# A minibinder against a heavy-metal-associated domain

## The target surface

A binder at this site has to cover a largely polar surface, replacing the water around acidic side chains and exposed backbone while finding little hydrophobic area to bury. The target is a heavy-metal-associated domain-containing protein from Actinomycetota, and the site spans parts of its helices and neighboring loops. Every structure and binding outcome described here comes from calculation, not from experiment.

Target sequence: MTDITLSVPDISCDHCKHSIEGAVGPLDGVDSAEVSIADRTVRVAFDPTRIDLDTIKAAIDDQGYDVAS

Starting design, an 88-residue minibinder: SPYRPKHMDVSIIKDGKELRFRLIVHSDGHIIIKRFVGGKPKMIFQKVDGKEYYNYSKHTEEQIKDFEDVKPELLEKAEKLLKEFLSQ

Predicted structure:
């Protein structure tokens, strides 16, 4: 189980939080996804044998939010 | 699912150059506009609950002016896309 914090500067409101958590949390291999609006971050706990980080980042991007590299 | 937004890419010719944007609409009414810079879409604007938010930190002064000049046309297209999405 890997725990990582992604910087997503475009996060601005509760709609952003709901959109991102709703897209990432249900992914197979993700244990939890938590957006911090104040920090503009997404904290993800996931099993790297079941899902890779690029798939998680793609789910965030598909919602319209750029993940900082 | 409310987590599957719709999107549309738009090209606008301004002063002889092609400006490319991605319009993204969510079923809750959230509108996102990204501008392509170097082939990558970067957020420049979003509209949520009637409030407008601008994301200019990733863009040059010229890119911001270009967006402001074409913003009414982009919003019209995004709101039409949203209306179609919500009428399903």
């Amino acid at each position: 189980m890997t725990d990582i914090t992604l910087s997503v500067p475009d996060i601005s409101c509760d709609h952003c939080k709901h959109s991102i958590e709703g897209a990432v949390g249900p992914l197979d291999g993700v244990d939890s996804a938590e957006v911090s609006i104040a920090d503009r971050t997404v904290r993800v706990a996931f099993d790297p044998t079941r899902i890779d980080l690029d798939t998680i980042k793609a789910a965030i991007d598909d919602q319209g939010y750029d993940v900082a590299s | 699912s409310p987590y599957r937004p719709k999107h549309m890419d738009v090209s606008i010719i301004k002063d002889g150059k092609e400006l490319r944007f991605r319009l993204i609409v969510h079923s809750d009414g959230h509108i996102i506009i990204k501008r392509f810079v170097g082939g990558k879409p970067k957020m420049i604007f979003q509209k949520v609950d009637g409030k407008e938010y601008y994301n200019y930190s990733k863009h040059t002064e010229e890119q911001i002016k270009d967006f402001e000049d074409v913003k009414p046309e982009l919003l019209e297209k995004a709101e039409k896309l949203l209306k179609e999405f919500l009428s399903q």

Initially, the binder's strands lie across the target segment from Gln63 to Asp66, while its loops reach target Asp10, His15 and Gly22. Each variant is made from, and compared with, the best design so far, called the incumbent.

## Loops facing target His15

With D49Y, in a binder loop, predicted affinity is essentially unchanged. Binder Asp49 lies against target His15 and hydrogen-bonds to it, whereas tyrosine only grazes it. Elsewhere, binder His7 gains contacts with target Asp62, and binder His30 gains a hydrogen bond to target His15, which may offset the loss. The replacement is not kept.

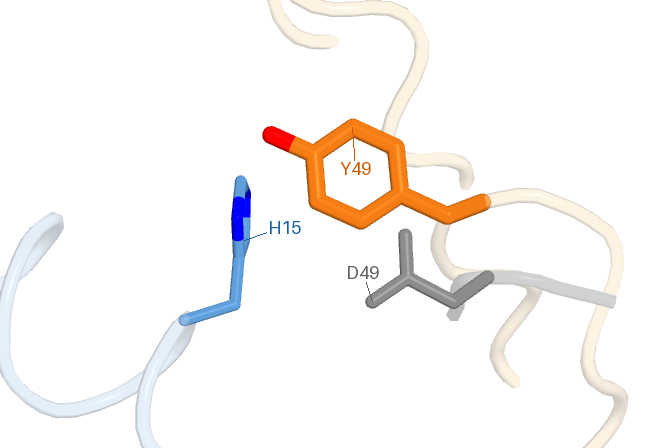
D49Y beside target His15, with the old side chain in gray, the new one in orange and the target in blue. Throughout, dashed lines are the polar contacts of just the one model drawn; the discussion ignores those that don't recur across predictions.

The loop variant D28F is predicted to bind about as well as the incumbent, which stays in place. Binder Asp28 hydrogen-bonds to target His15, while phenylalanine finds no lasting partner. This bond appears dispensable, perhaps because water can satisfy the imidazole nearly as well.

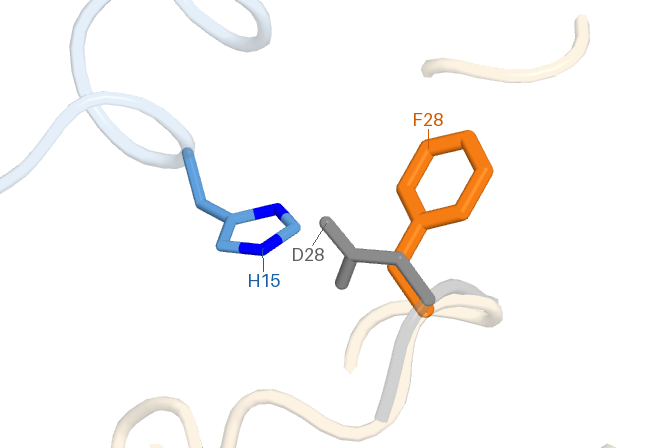
D28F beside target His15.

## Strands over target Gly64 and Tyr65

M43W, on strand 4, is predicted to bind more weakly and is discarded. Binder Met43 rests against target Asp10 and Tyr65, and its backbone hydrogen-bonds to target Asp66. The tryptophan variant cannot be placed reliably on the target. A rigid indole may not fit the space that flexible methionine occupies.

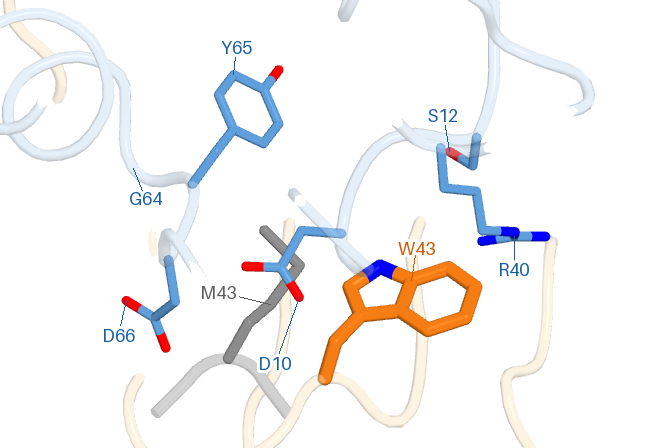
M43W among target residues including Asp10, Tyr65 and Asp66.

Q46E, on the same strand, leaves predicted affinity about level and is not adopted. Binder Gln46 hydrogen-bonds to target Ser12 and the backbone of target Asp10. Glutamate, which lacks the amide donor, only brushes target Ser12 and Tyr65. Binder His7 again picks up contacts with target Asp62, so compensation is possible.

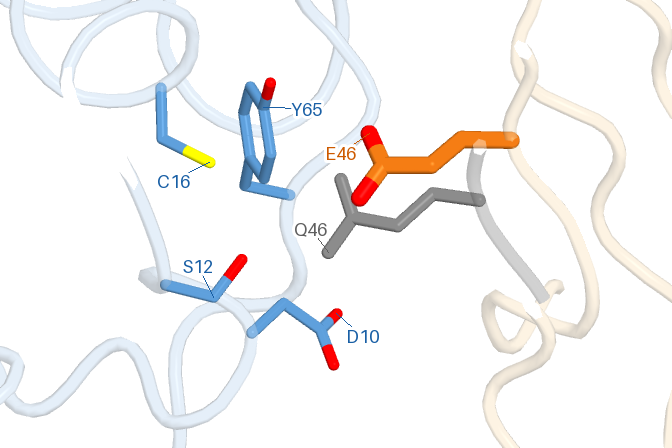
Q46E with target Asp10, Ser12, Cys16 and Tyr65.

The calculation disfavors I32A, on strand 3. Binder Ile32 covers target Gly64 and Tyr65, where a glycine and an aromatic ring offer a surface suited to a nonpolar side chain. Alanine yields no dependable model of the complex, plausibly because a methyl group leaves that surface uncovered. Isoleucine stays.

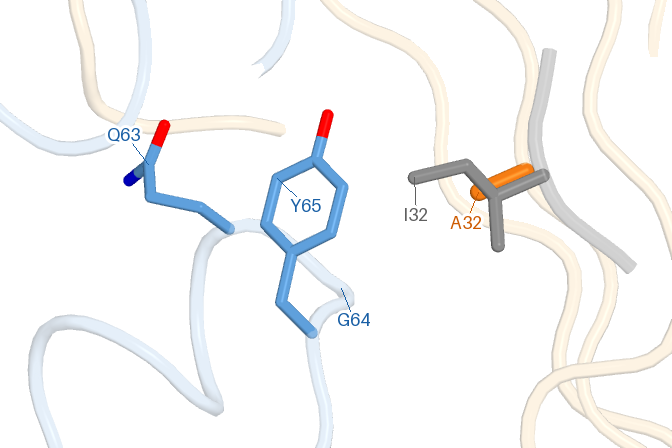
I32A opposite target Gln63, Gly64 and Tyr65.

K34N, also on strand 3, is expected to be a weaker binder and is dropped. Binder Lys34 forms salt bridges with target Asp61 and Asp66, lies along target Gly64 and hydrogen-bonds to its backbone. With asparagine, the bound arrangement is uncertain. A short, neutral side chain probably cannot supply the reach and charge these contacts require.

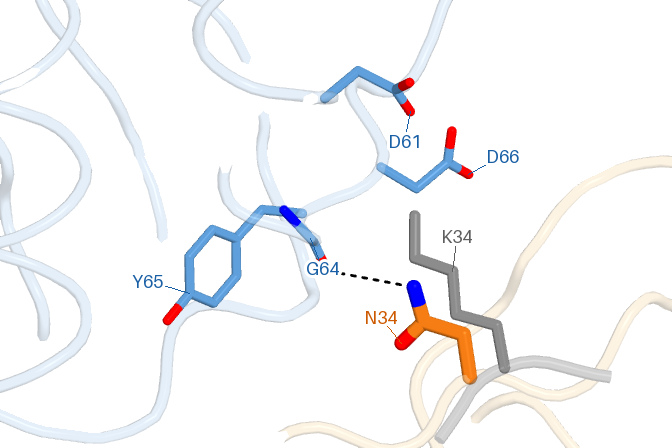
K34N with target Asp61, Gly64, Tyr65 and Asp66.

With I32Y, predicted affinity decreases, and the incumbent stands. The fit of binder Ile32 over target Gly64 and Tyr65 gives way to a complex that cannot be modelled with confidence. Since both alanine and tyrosine are disfavored, the position seems to need an intermediate volume or the particular shape of isoleucine.

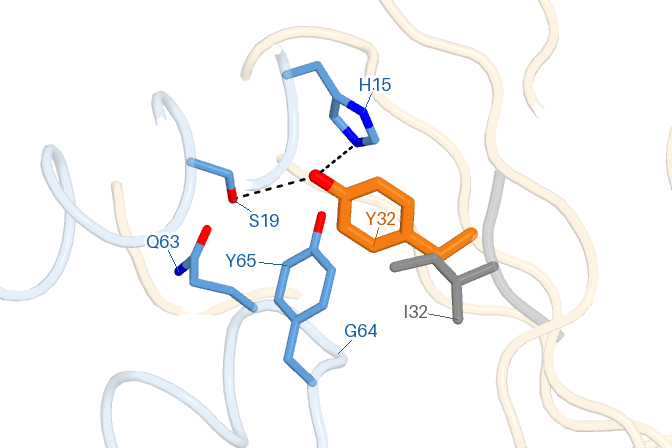
I32Y with target His15, Ser19, Gln63, Gly64 and Tyr65.

I24N/P41M, on strands 2 and 4, is predicted to bind worse, and neither replacement is kept. Binder Ile24 makes only marginal contact with target Gln63 and Gly64, as does binder Pro41 with target Asp66, yet the variant has no well-defined binding mode. Such light contacts do not explain the result. The binder's sheet may be disturbed, but the two effects cannot be separated.

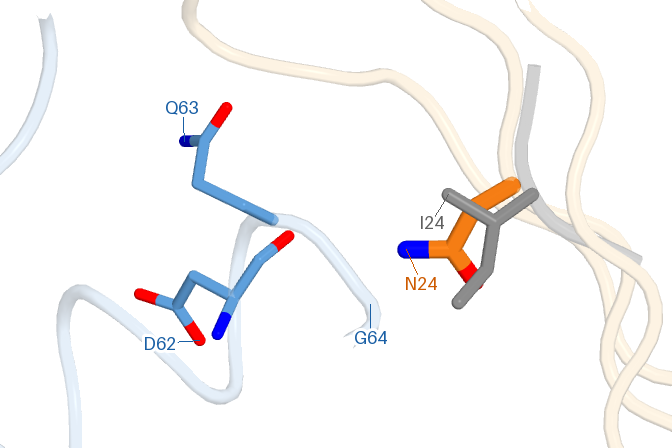
I24N near target Asp62, Gln63 and Gly64.

Q46I makes no appreciable difference to predicted binding, so the starting design remains the incumbent. The hydrogen bonds from binder Gln46 to target Asp10 and Ser12 are exchanged for glancing contacts with target Ser12, Cys16 and Tyr65. Together with Q46E, this suggests that glutamine's bonds bring little net benefit.

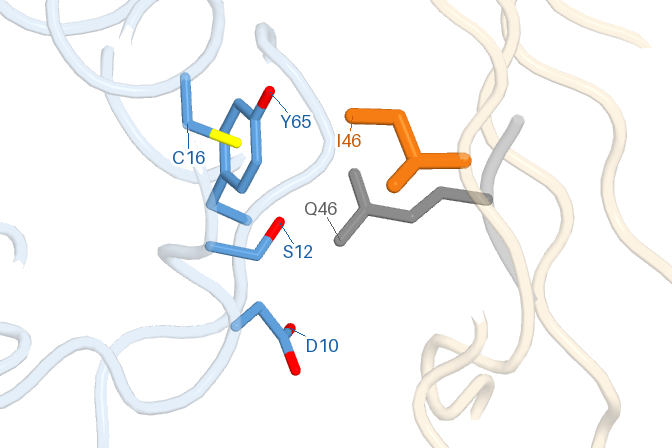
Q46I with target Asp10, Ser12, Cys16 and Tyr65.

## The edge near target Asp62 and the binder's framework

H7K, on strand 1, is predicted to bind far more tightly and becomes the incumbent. Binder His7 has no persistent target contact in the starting design. Lysine lies against target Asp62, hydrogen-bonds to its backbone and forms a salt bridge with its carboxylate. Histidine makes the first two kinds of contact in D49Y and Q46E without a net gain, which points to the positive charge as the likely advantage.

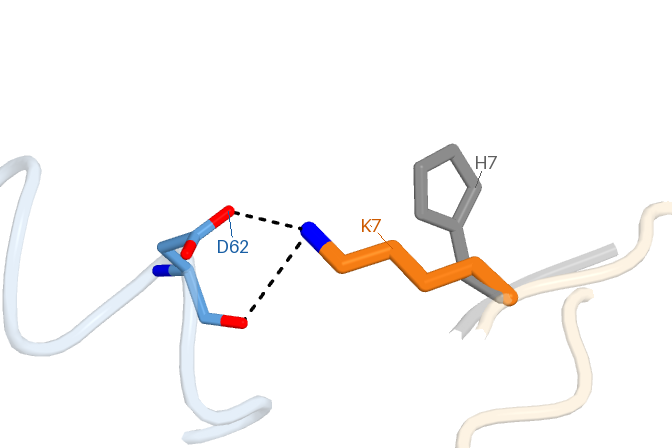
H7K beside target Asp62.

Predicted affinity increases with S27K/L81F, in a loop and helix 1 respectively, and both replacements are carried forward. Neither position has a stable target contact before or after, and binder His30 loses its hydrogen bond to target Tyr65. The contacts therefore do not account for the gain. Added positive charge near an acidic target or altered packing within the binder could contribute, but neither replacement is tested alone.

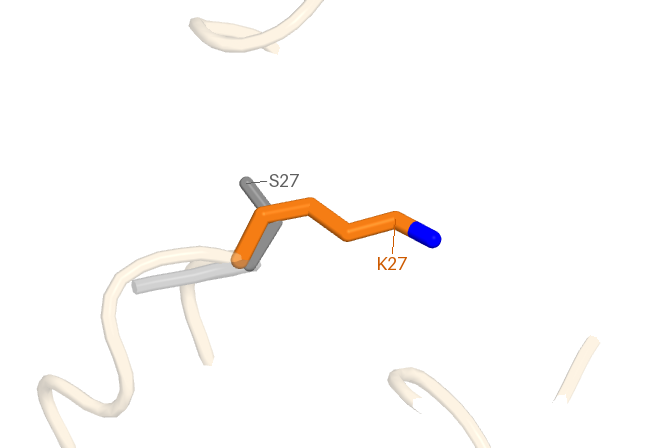
S27K, with no target residue near enough to be drawn.

K7P is disfavored by the calculation, and lysine is retained. All the interactions of binder Lys7 with target Asp62 disappear, and proline establishes none of its own. Proline also lacks a backbone NH and may distort strand 1, although the lost contacts offer a simpler explanation.

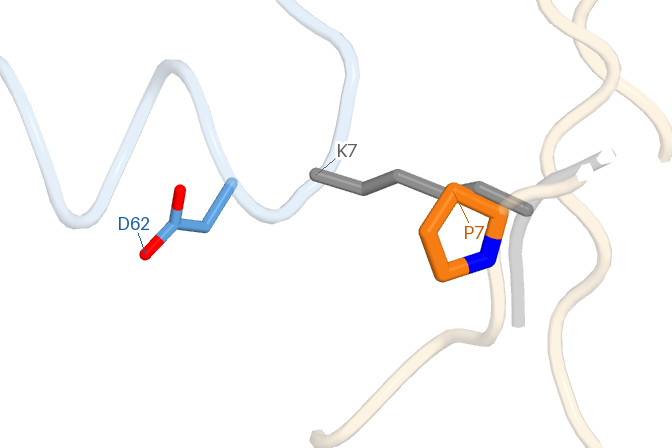
K7P beside target Asp62.

## The target's cysteine pair and flanking aspartates

H30M, on strand 3, is expected to be a stronger binder and takes over as the incumbent. Binder His30 lightly touches target His15, Cys16 and Tyr65. Methionine does the same and also reaches target Cys13. A flexible thioether may conform better to this patch of sulfur atoms and rings, though the contacts are too slight to establish that.

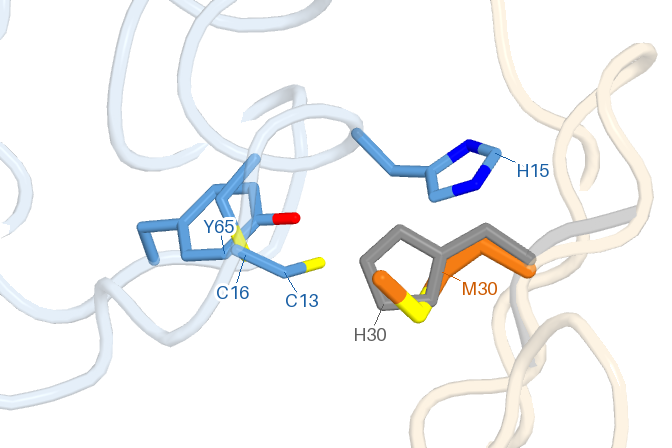
H30M with target Cys13, His15, Cys16 and Tyr65.

With M30I, predicted affinity decreases sharply, so methionine stays. Isoleucine presses against target His15 but gives up the light contacts of binder Met30 with target Cys13, Cys16 and Tyr65. Hydrophobicity alone thus seems insufficient, and a longer chain without a branch near the backbone probably fits better.

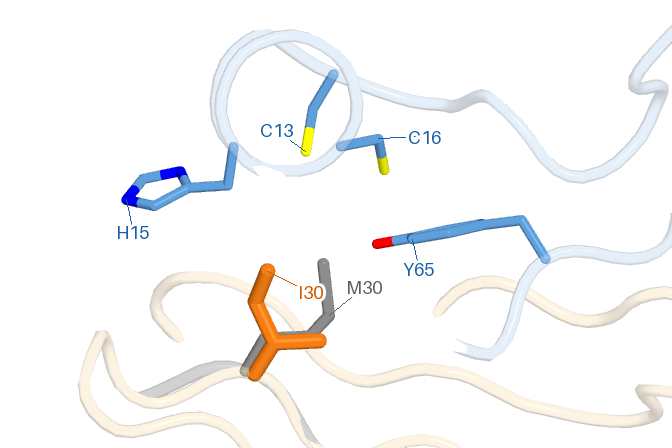
M30I with target Cys13, His15, Cys16 and Tyr65.

K7R/N55D, on strand 1 and in a loop, is predicted to bind far more weakly and is discarded. Arginine only skims target Asp61 and Asp62, losing the salt bridge and hydrogen bond of binder Lys7. Binder Asn55 sits at the fringe of target Asp10, so aspartate there brings two negative charges together.

Three more hydrogen bonds vanish, from binder Met43, Gln46 and Asp49 to target Asp66, Asp10 and His15, respectively. Binder Met30 gains packing against target His15, and binder Gln46 a bond to target Tyr65. Poor arginine geometry, charge repulsion or both could underlie the decline.

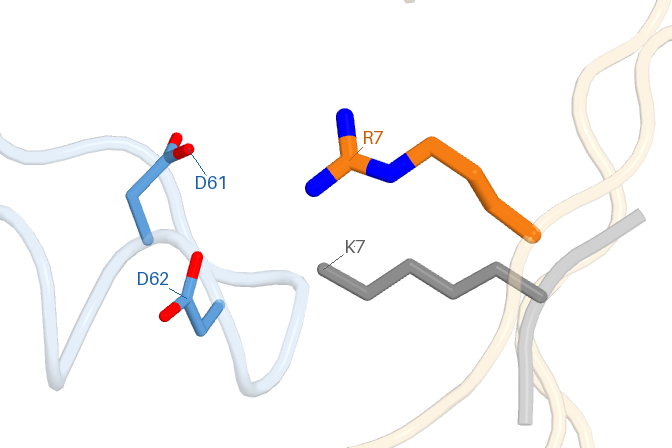
K7R near target Asp61 and Asp62.

The calculation favors Q46H, on strand 4, and it is carried forward. Histidine keeps the hydrogen bond that binder Gln46 makes to target Ser12 but loses the one to the backbone of target Asp10, while binder Met30 settles against target His15. Because glutamate and isoleucine give up both bonds at no evident cost in the starting design, the benefit may lie in how the ring fits.

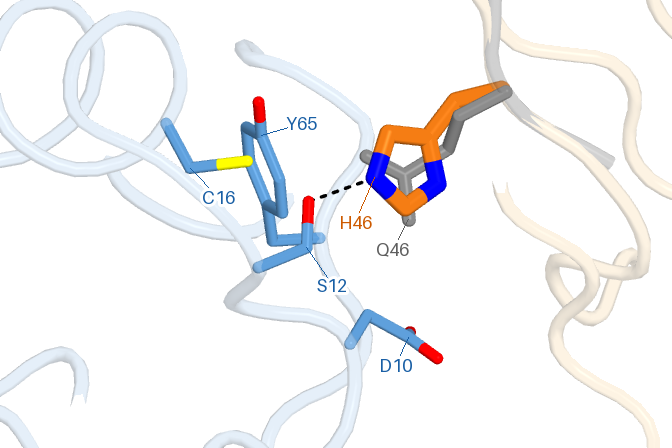
Q46H with target Asp10, Ser12, Cys16 and Tyr65.

## The target backbone at Gln63 and Gly64

K34A is expected to be a much weaker binder and is not kept. In the incumbent, binder Lys34 pairs with target Asp66, rests on target Gly64 and hydrogen-bonds to its backbone. Alanine does none of this. Binder Ile32 also loses its packing against target Gly64, and binder Met43 its backbone bond to target Asp66, suggesting that lysine holds the neighboring contacts in place.

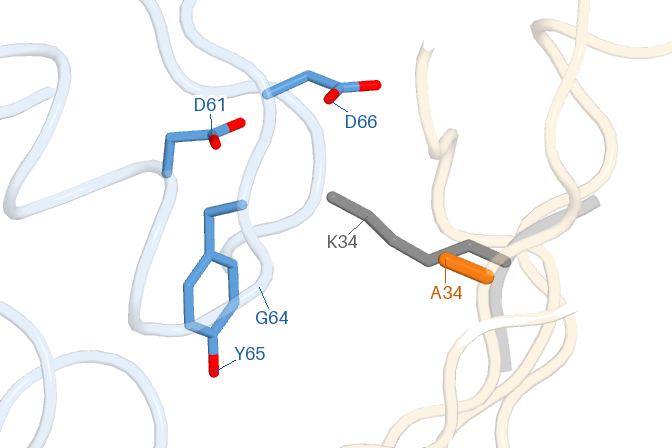
K34A with target Asp61, Gly64, Tyr65 and Asp66.

H26Q, on strand 2, is predicted to bind worse, and histidine is retained. Binder His26 lies against target Gln63 and hydrogen-bonds to its backbone. Glutamine instead bonds to the side chains of target Ser19 and Gln63, and binder Lys34 loses its packing against target Gly64. Bonds to mobile side chains may be a poor exchange for ring packing and a backbone bond.

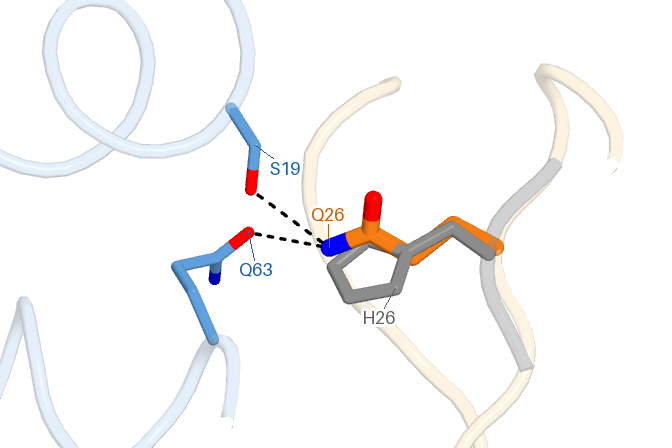
H26Q with target Ser19 and Gln63.

## The interface as a whole

The best design carries H7K/S27K/H30M/Q46H/L81F. It is predicted to bind far more tightly than the starting design, and its interface is modelled with confidence.

Final sequence: SPYRPKKMDVSIIKDGKELRFRLIVHKDGMIIIKRFVGGKPKMIFHKVDGKEYYNYSKHTEEQIKDFEDVKPELLEKAEKFLKEFLSQ

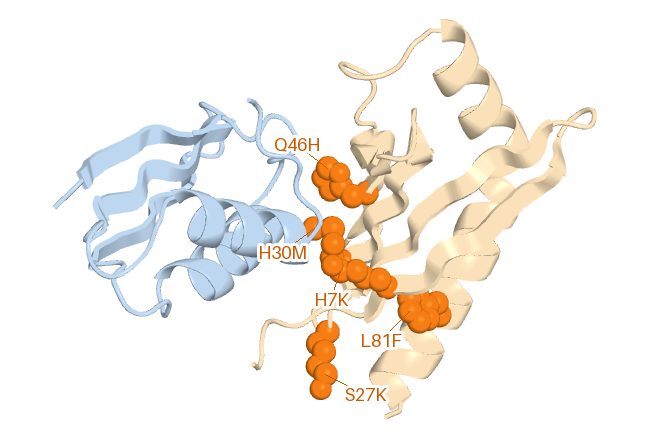
The final complex, with the target in pale blue, the binder in pale orange and the side chains that differ from the start as orange spheres.

The predictions favor a binder that grips the target from Asp62 to Asp66 through both side chains and backbone. Lysines at binder positions 7 and 34 each combine a salt bridge with a hydrogen bond to the target backbone. Alongside them, the preferred residues are histidine at 26 against target Gln63, a medium-sized aliphatic residue at 32 over target Gly64 and Tyr65, and flexible methionine at 43. Near the target's cysteines, the calculation favors methionine at binder position 30 and histidine at 46.

Binder positions 28 and 49 tolerate the aromatic replacements tried, and S27K/L81F is supported only as a pair. Other modelled contacts remain untested: binder Tyr3 and Pro5 around target Gly22 and Gln63, binder Tyr53 on target Ser12, and binder Lys58 paired with target Asp10 and Asp66.

On the binder, the predictions argue against shortening and neutralizing Lys34, shrinking or enlarging Ile32, and placing proline at 7, glutamine at 26, isoleucine at 30 or tryptophan at 43. They also disfavor I24N/P41M and K7R/N55D. The latter pair is a reason for caution both in treating arginine as equivalent to lysine and in putting a carboxylate beside target Asp10.